# Fitting a nanobody to the helices of ClpS

How can a binder cover a greasy patch that has charged residues all around it? Nonpolar side chains gain from being buried, while charges pay for leaving water unless they find partners. A largely helical site on ClpS, the ATP-dependent Clp protease adapter protein from Shinella, poses this problem.

Target sequence: MSNGDTVLTPKTTVKPKLERPRLYKVILVNDDYTPREFVVLVLKAVFGMSEETSHRVMLTAHKMGTSVVVVCARDIAETKAKEATDLAKEAGFPLLFQTEPEE

Starting nanobody: QVQLVESGGGLVQAGGSLRLSCAASGFTSNTKLEAWYRQAPGKEREWVAAIISYTGDARYADSVKGRFTISRDNAKNTVYLQMNSLKPEDTAVYYCNVSTSSSYGKGGGYWGQGTQVTVSA

Backbone model:
Amino acid sequence: MSNGDTVLTPKTTVKPKLERPRLYKVILVNDDYTPREFVVLVLKAVFGMSEETSHRVMLTAHKMGTSVVVVCARDIAETKAKEATDLAKEAGFPLLFQTEPEE
Amino acid sequence: QVQLVESGGGLVQAGGSLRLSCAASGFTSNTKLEAWYRQAPGKEREWVAAIISYTGDARYADSVKGRFTISRDNAKNTVYLQMNSLKPEDTAVYYCNVSTSSSYGKGGGYWGQGTQVTVSA
């Protein structure tokens, strides 16, 4: 069954059910060069995470290769992922945050 | 516009201490992160320490943890880097950086001109 996110019909007011916004994950991608303290800093500063949550997310990425940081609207997810990635790039680290659709 | 003025750099013998200051002026209402970076000759700039403006939470690079302390004076809108037990490898130009929510993803916010720290053996 297709997800229905590629509807190419003319806009009308009769189908509100088909226009549900698709949510997006922000994904932290593990690397071997970014210090753990800097990863925690970014999670707290950009995503507002608590101390405990930021460590858990960072350690999950270390163990599993990636970790879901947040699920939100596409524009917010893309903005936050770019902010976090650029903050790391400015610091000289390869730390990467990506977005992908939820489902 | 935010303008940053760094001070406190100089020449010091190994084992000594210095305190760097970064005074911010201009429009600073959206500040989220204040940080120190350093760049030694022939090396890429590296992160040293940062403090989250709202919480005061501070984080340090492993190479300076236990020796350096970042702090903030909200009344003076000034960020400090207390550097103790200095080593020759701490020799670098130290830069203050202020990031705001609107400056993320646009080149990393505002930068000072840098202050030289030289640690002699």

All structures and outcomes here are model predictions, not laboratory measurements. Each round mutates the current lead, the best nanobody so far, and is judged against it.

## Round 1: K32R/S101G/S102G

The nanobody's Lys32 and Ser102 have no steady partners, and Ser101 only grazes target Glu83. Can such peripheral positions matter?

Prediction: Computed binding goes down sharply, and no reliable pose emerges. The old contacts do not explain this, though two added glycines may loosen the CDR3 loop.

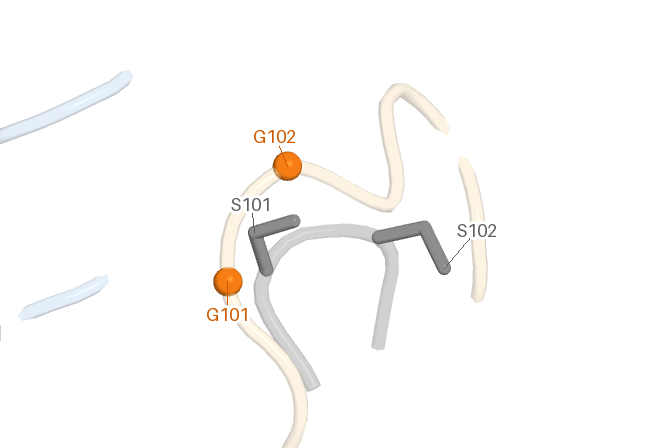
S101G and S102G have no target residue near enough to draw; close-ups show old side chains in gray, new ones in orange and target residues in blue. Only one of the repeated predictions is pictured each time, with dashes for its possible hydrogen bonds; only those that persist from model to model count as bonds in the text.

## Round 2: L33F/R59L/S101N

Leu33 in CDR1 rests against target Leu41 and Leu87. Arg59 in CDR2 forms salt bridges with target Glu37 and Glu51 while covering Val40 and Leu41. What happens when both change, along with Ser101?

Prediction: Computed binding drops steeply, leaving no credible complex. Leucine cannot keep arginine's salt bridges, and phenylalanine may crowd position 33.

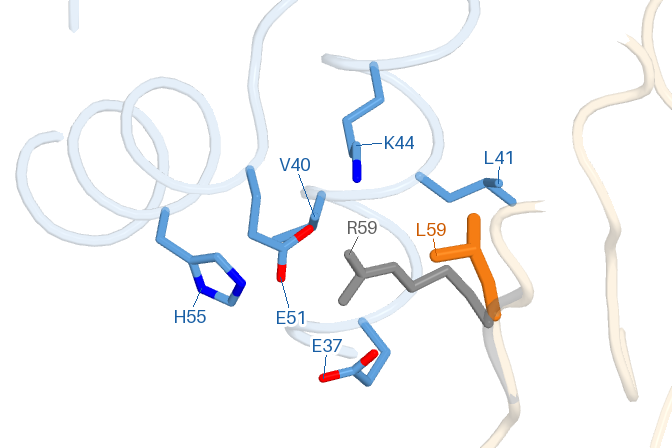
R59L beside target Glu37, Leu41 and Glu51.

## Round 3: R59V/Y104V/G105Q

In CDR3, Tyr104 lies against target Val46 and Glu83, and Gly105 brushes target Lys82, Glu83 and Asp86. How does replacing them and the bridging Arg59 turn out?

Prediction: Computed binding falls far, and the placement is uncertain. Valine has neither the reach nor the charge of Arg59, although the loop mutations may also contribute.

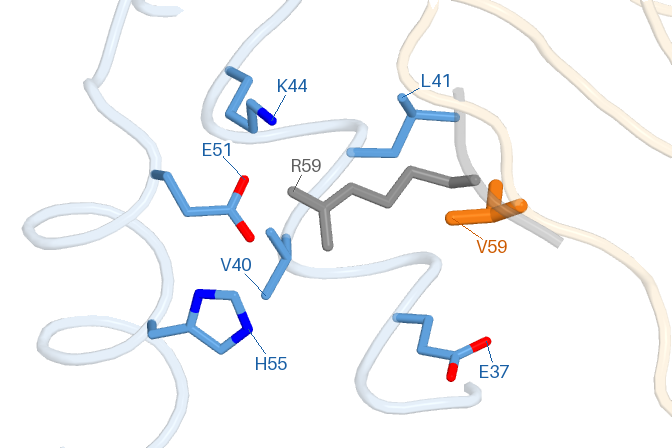
R59V with target Glu37, Val40 and Glu51.

## Round 4: I52W/D57W/R59N

In CDR2, Ile52 touches target Leu41, Lys44 and Ala45, Asp57 pairs with that lysine, and Arg59 spans the glutamates. Do two tryptophans and an asparagine suit this surface?

Prediction: Down goes computed binding, by a wide margin. No dependable pose remains, plausibly because bulky rings arrive just as the salt bridges disappear.

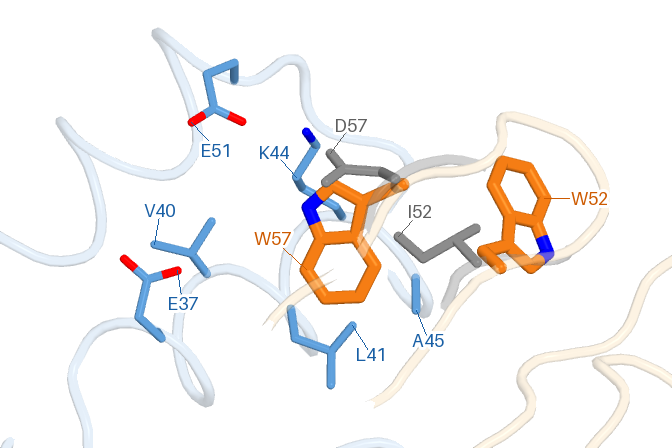
I52W and D57W near target Leu41, Lys44 and Ala45.

## Round 5: K32R/L33V/Y104G

Lys32 lacks a steady partner, Leu33 meets both target leucines, and Tyr104 covers target Val46 and Glu83. What follows from arginine at the first position and smaller residues at the others?

Prediction: Computed binding goes up, and this becomes the current lead. Arg32 lies on target Ala45 and Val46 and forms a salt bridge with Glu83, despite Lys80 nearby. The binder's Ser102 gains hydrogen bonds to the same glutamate, while Val33 makes only light contact. Removing the tyrosine may make room for arginine, but no mutation is tested alone.

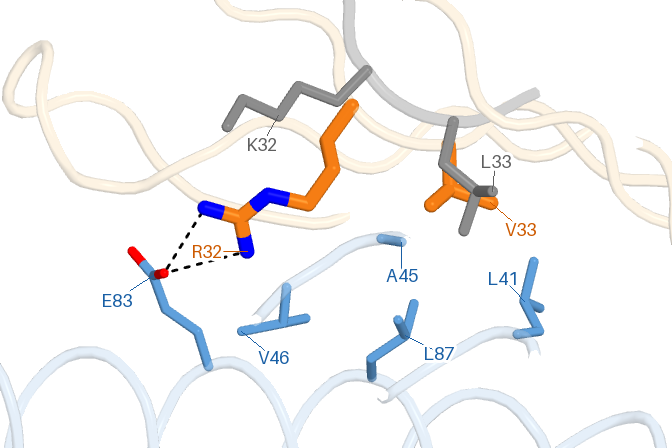
K32R and L33V among target Ala45, Val46, Glu83 and Leu87.

## Round 6: V33T/R59F/Y110D

Val33 skims target Ala45 and Leu87, and Tyr110 in CDR3 has no steady contact. With both made more polar, can phenylalanine take Arg59's place over target Val40 and Leu41?

Prediction: Computed binding goes far down, with no convincing pose. A ring could cover nonpolar surface, but it probably leaves the target's glutamates uncompensated.

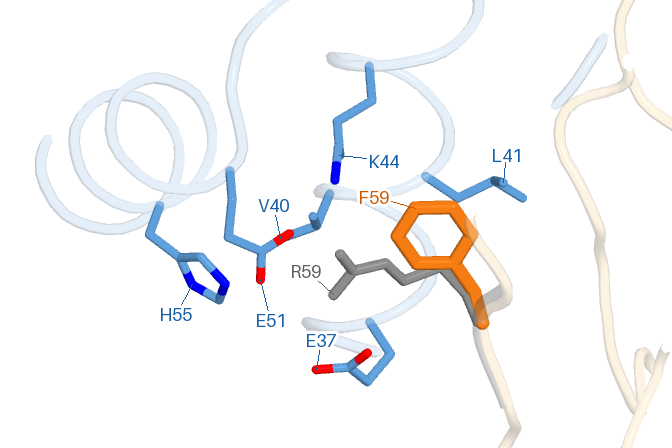
R59F beside target Glu37, Val40, Leu41 and Glu51.

## Round 7: A50V/D57V/S101D

Ala50 in CDR2 touches target Leu41, Asp57 pairs with target Lys44, and Ser101 grazes target Glu83. What do two valines and a relocated acid do?

Prediction: The result is a large fall in computed binding. The nanobody docks differently: Val50 still meets target Leu41, but Val57 and Asp101 merely brush target Glu90 and Phe93, respectively. Losing the salt bridge may help unseat CDR2.

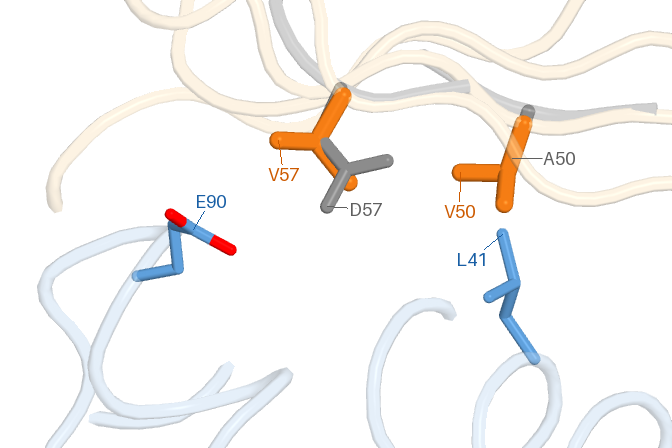
D57V and A50V with target Leu41 and Glu90.

## Round 8: R32K/V33I/S102G

Arg32 and Ser102 both hold target Glu83, while Val33 lightly meets target Ala45 and Leu87. How does the interface respond to these modest swaps?

Prediction: Computed binding plunges, and the model finds no trustworthy arrangement. Glycine lacks serine's hydrogen-bonding hydroxyl and adds flexibility. S102G also appears in round 1, making it a suspect, though an unproven one.

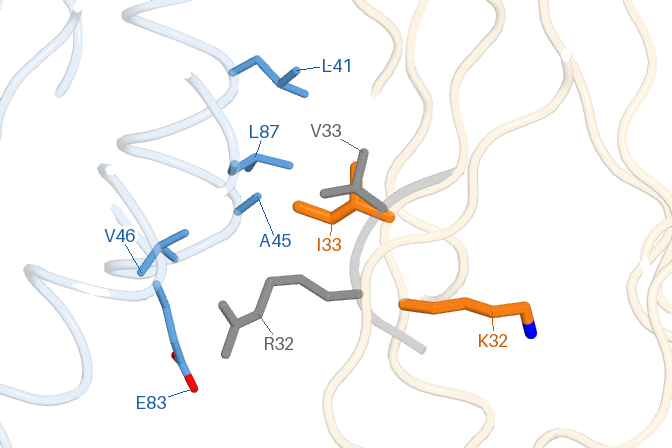
V33I and R32K near target Leu41, Glu83 and Leu87.

## Round 9: R59T/S99D/S101R

Arg59 bridges target Glu37 and Glu51. In CDR3, Ser99 skims target Leu87 and Glu90, and Ser101 skims target Glu83. What if the charges are redistributed?

Prediction: Computed binding goes down heavily, without a settled pose. Threonine cannot supply the salt bridges, and Asp99 may be repelled by target Glu90.

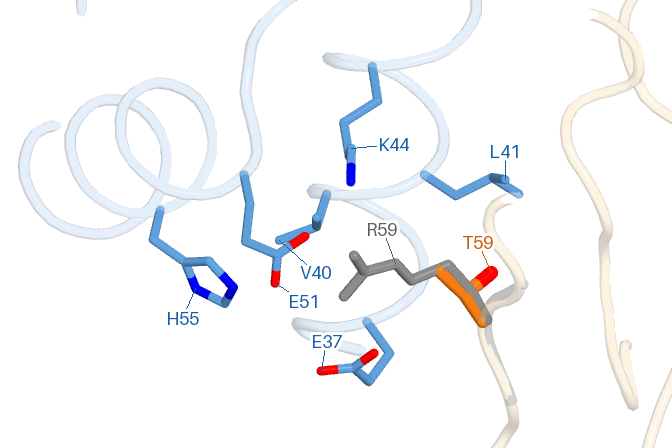
R59T with target Glu37, Lys44 and Glu51.

## Round 10: I52V/Y54T/R59E

Ile52 covers target Leu41, Lys44 and Ala45, while its neighbour Tyr54 has no steady partner. Arg59 sits near the positive Lys44 as well as the target's glutamates. Would a negative charge fit there?

Prediction: A steep drop in computed binding follows, and the pose is unresolved. Repulsion from target Glu37 and Glu51 likely outweighs any attraction to the lysine.

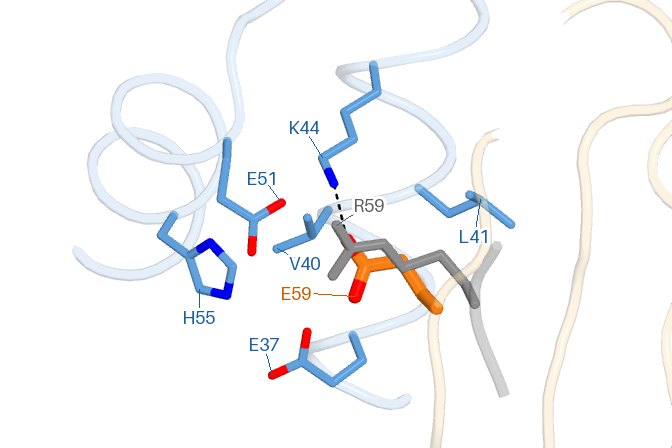
R59E among target Glu37, Lys44 and Glu51.

## Round 11: R32H/I52L/N97H

Arg32 pairs with target Glu83, Ile52 sits over target Leu41, and Asn97 in CDR3 just reaches target Glu90. How do two histidines and a leucine fare?

Prediction: Computed binding goes down a long way. Leu52 keeps the old contacts and His97 hydrogen-bonds to target Glu90, but His32 finds no steady partner. Ser102 loses its hydrogen bonds to target Glu83, and framework Trp111 comes off target Glu90. Short and mostly neutral, histidine probably substitutes poorly for arginine.

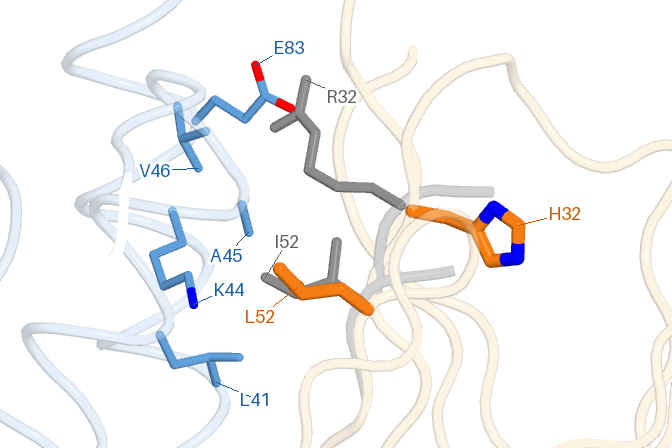
I52L and R32H with target Leu41, Ala45 and Glu83.

## Round 12: T31L/R32K/Y54S

Thr31 and Tyr54 make no lasting contact, whereas Arg32 engages target Ala45, Val46 and Glu83. What comes of changing all three?

Prediction: Computed binding holds about level, so the current lead stays. Lys32 keeps the salt bridge to target Glu83, although Ser102 loses its backbone hydrogen bond there. Leu31 and Ser54 remain unengaged. Preserving the positive charge appears sufficient in this setting.

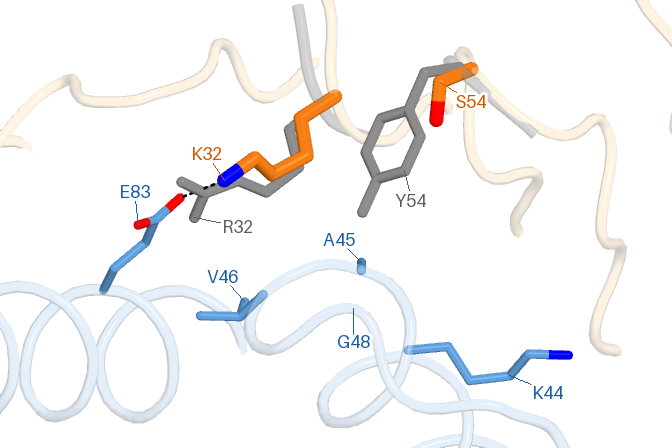
R32K and Y54S near target Ala45, Val46 and Glu83.

## Round 13: N97D/S101A/G109W

Asn97 and Gly109 both graze target Glu90, and Ser101 grazes target Glu83. Can CDR3 use an acid, an alanine and a large ring here?

Prediction: Computed binding sinks sharply, with no reliable docking. Asp97 may repel target Glu90, and tryptophan may not fit where glycine sits.

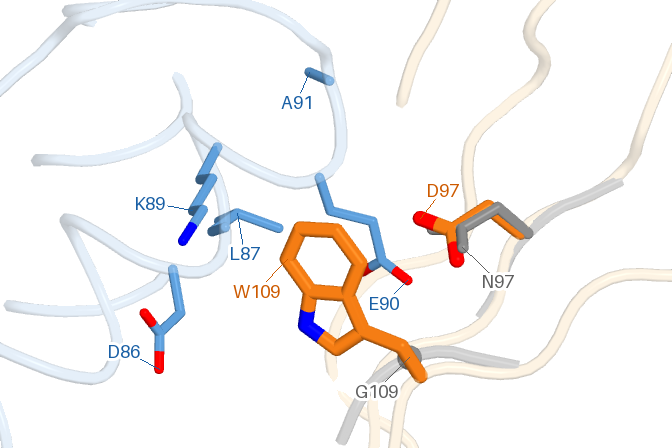
G109W and N97D beside target Lys89, Glu90 and Ala91.

## Round 14: R32K/V33I/Y54S

Arg32 holds target Glu83, Val33 skims target Ala45 and Leu87, and Tyr54 is unengaged. What if round 12's lysine and serine come with a larger residue at 33?

Prediction: Computed binding goes down. In a shifted pose, Ile33 reaches target Leu41, Lys32 keeps the salt bridge, and framework Tyr37 bonds to the backbone of target Ala91. However, Ser102 loses its hydrogen bonds to target Glu83 and Trp111 leaves target Glu90, which may outweigh the gains.

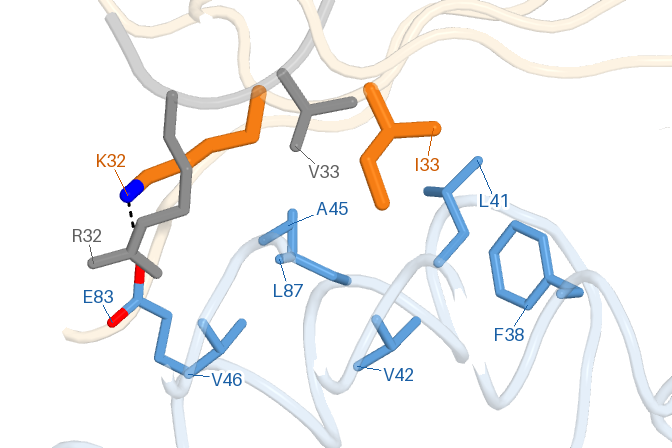
R32K and V33I among target Leu41, Glu83 and Leu87.

## Round 15: R59E/N97W/G109R

Arg59 pairs with target Glu37 and Glu51, while Asn97 and Gly109 sit at the edge of target Glu90. What does reversing one charge and adding another, plus a ring, produce?

Prediction: Computed binding falls steeply, and no clear pose forms. As in round 10, placing an acid between the target's acids is a likely cause.

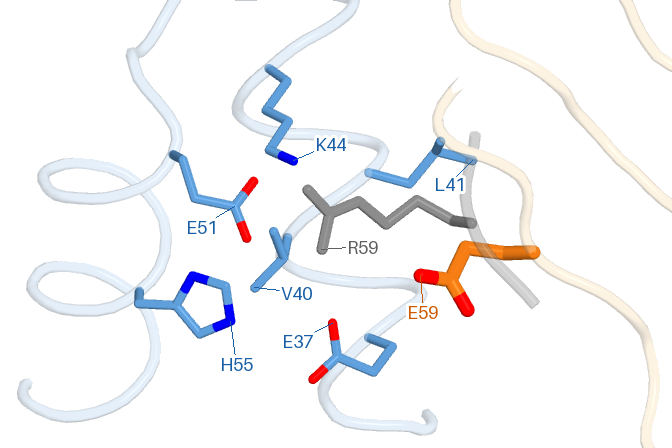
R59E beside target Glu37, Leu41 and Glu51.

## Round 16: V33I/Y54S/S101G

Val33 makes light contact with target Ala45 and Leu87, Ser101 with target Glu83, and Tyr54 with nothing steadily. How does this combination behave alongside Arg32?

Prediction: Up goes computed binding, giving a new current lead. The pose shifts, Ile33 settles against target Leu41 and Leu87, and the backbone of Gly101 hydrogen-bonds to target Glu90. Arg32 and Tyr37 bond to the target's backbone at Ala45 and Ala91, respectively. This design differs from round 14 only in having Arg32 and Gly101, so one or both apparently let the fuller packing pay off.

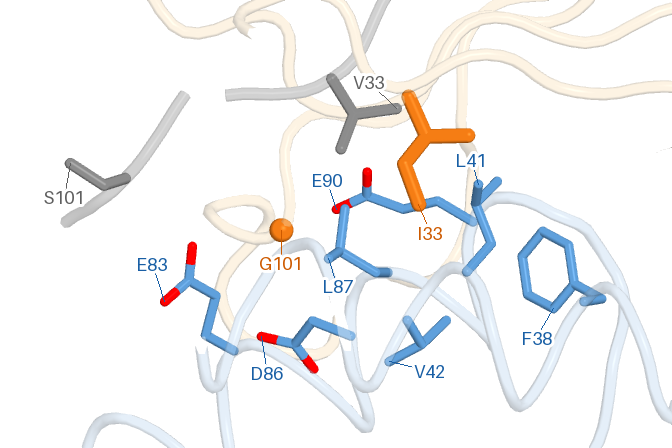
V33I and S101G with target Leu41, Leu87 and Glu90.

## Round 17: I52L/R59S/G101A

Ile52 covers target Leu41, Lys44 and Ala45, Arg59 bridges the glutamates, and Gly101 bonds to target Glu90. Can leucine, serine and alanine fill these roles?

Prediction: Computed binding goes down, and the nanobody adopts another pose. Leu52 meets target Phe38, Leu41 and Leu87, Ala101 touches target Phe93, and Ser59 hydrogen-bonds to target Glu51. That neutral bond probably cannot replace the salt bridges.

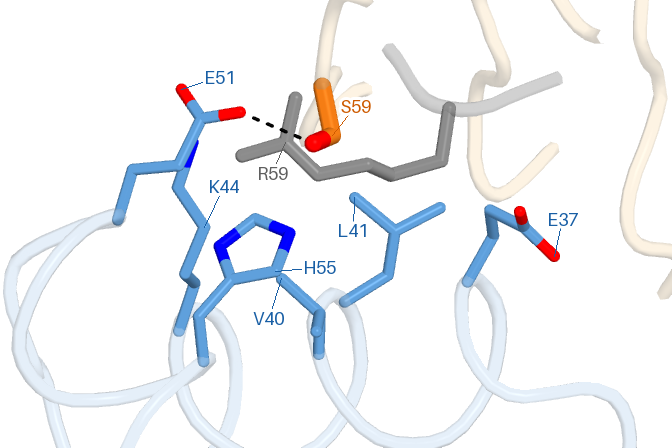
R59S near target Glu37, Lys44 and Glu51.

## What this target asks of a binder

The best design comes from round 16 and carries K32R/L33I/Y54S/S101G/Y104G relative to the start. Its computed binding is far higher, and its interface is modelled with confidence.

Final nanobody: QVQLVESGGGLVQAGGSLRLSCAASGFTSNTRIEAWYRQAPGKEREWVAAIISSTGDARYADSVKGRFTISRDNAKNTVYLQMNSLKPEDTAVYYCNVSTGSSGGKGGGYWGQGTQVTVSA

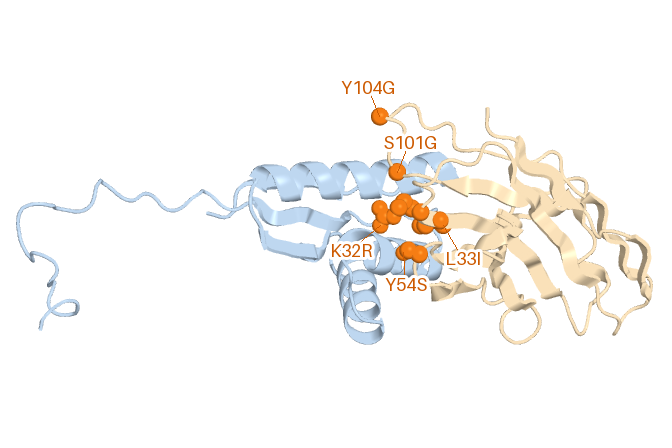
The final complex, with the target pale blue, the binder pale orange and side chains that differ from the start as orange spheres.

The predictions favor moderately sized aliphatic side chains over the target's nonpolar centre: Ile33 on target Leu41 and Leu87, and Ile52 on target Leu41 and Ala45. Framework aromatics extend this cover, with Trp47 on target Phe38 and Phe93, Tyr37 on target Phe93, and Trp111 on target Ala91.

Around that centre, they favor complementary charges: Arg59 between target Glu37 and Glu51, Asp57 at target Lys44, and Arg32 at target Glu83, where lysine serves in one combination. In CDR3, they favor small residues, keeping Ser102 and letting Thr100, Gly101 and Ser103 hydrogen-bond to target Glu90.

The clearest thing to avoid is replacing Arg59, since computed binding goes down in every variant that does so. Acids facing the target's glutamates, bulky rings in place of small interface residues, and glycine at 102 also accompany losses. Because the mutations come in groups, these preferences remain inferences about individual positions.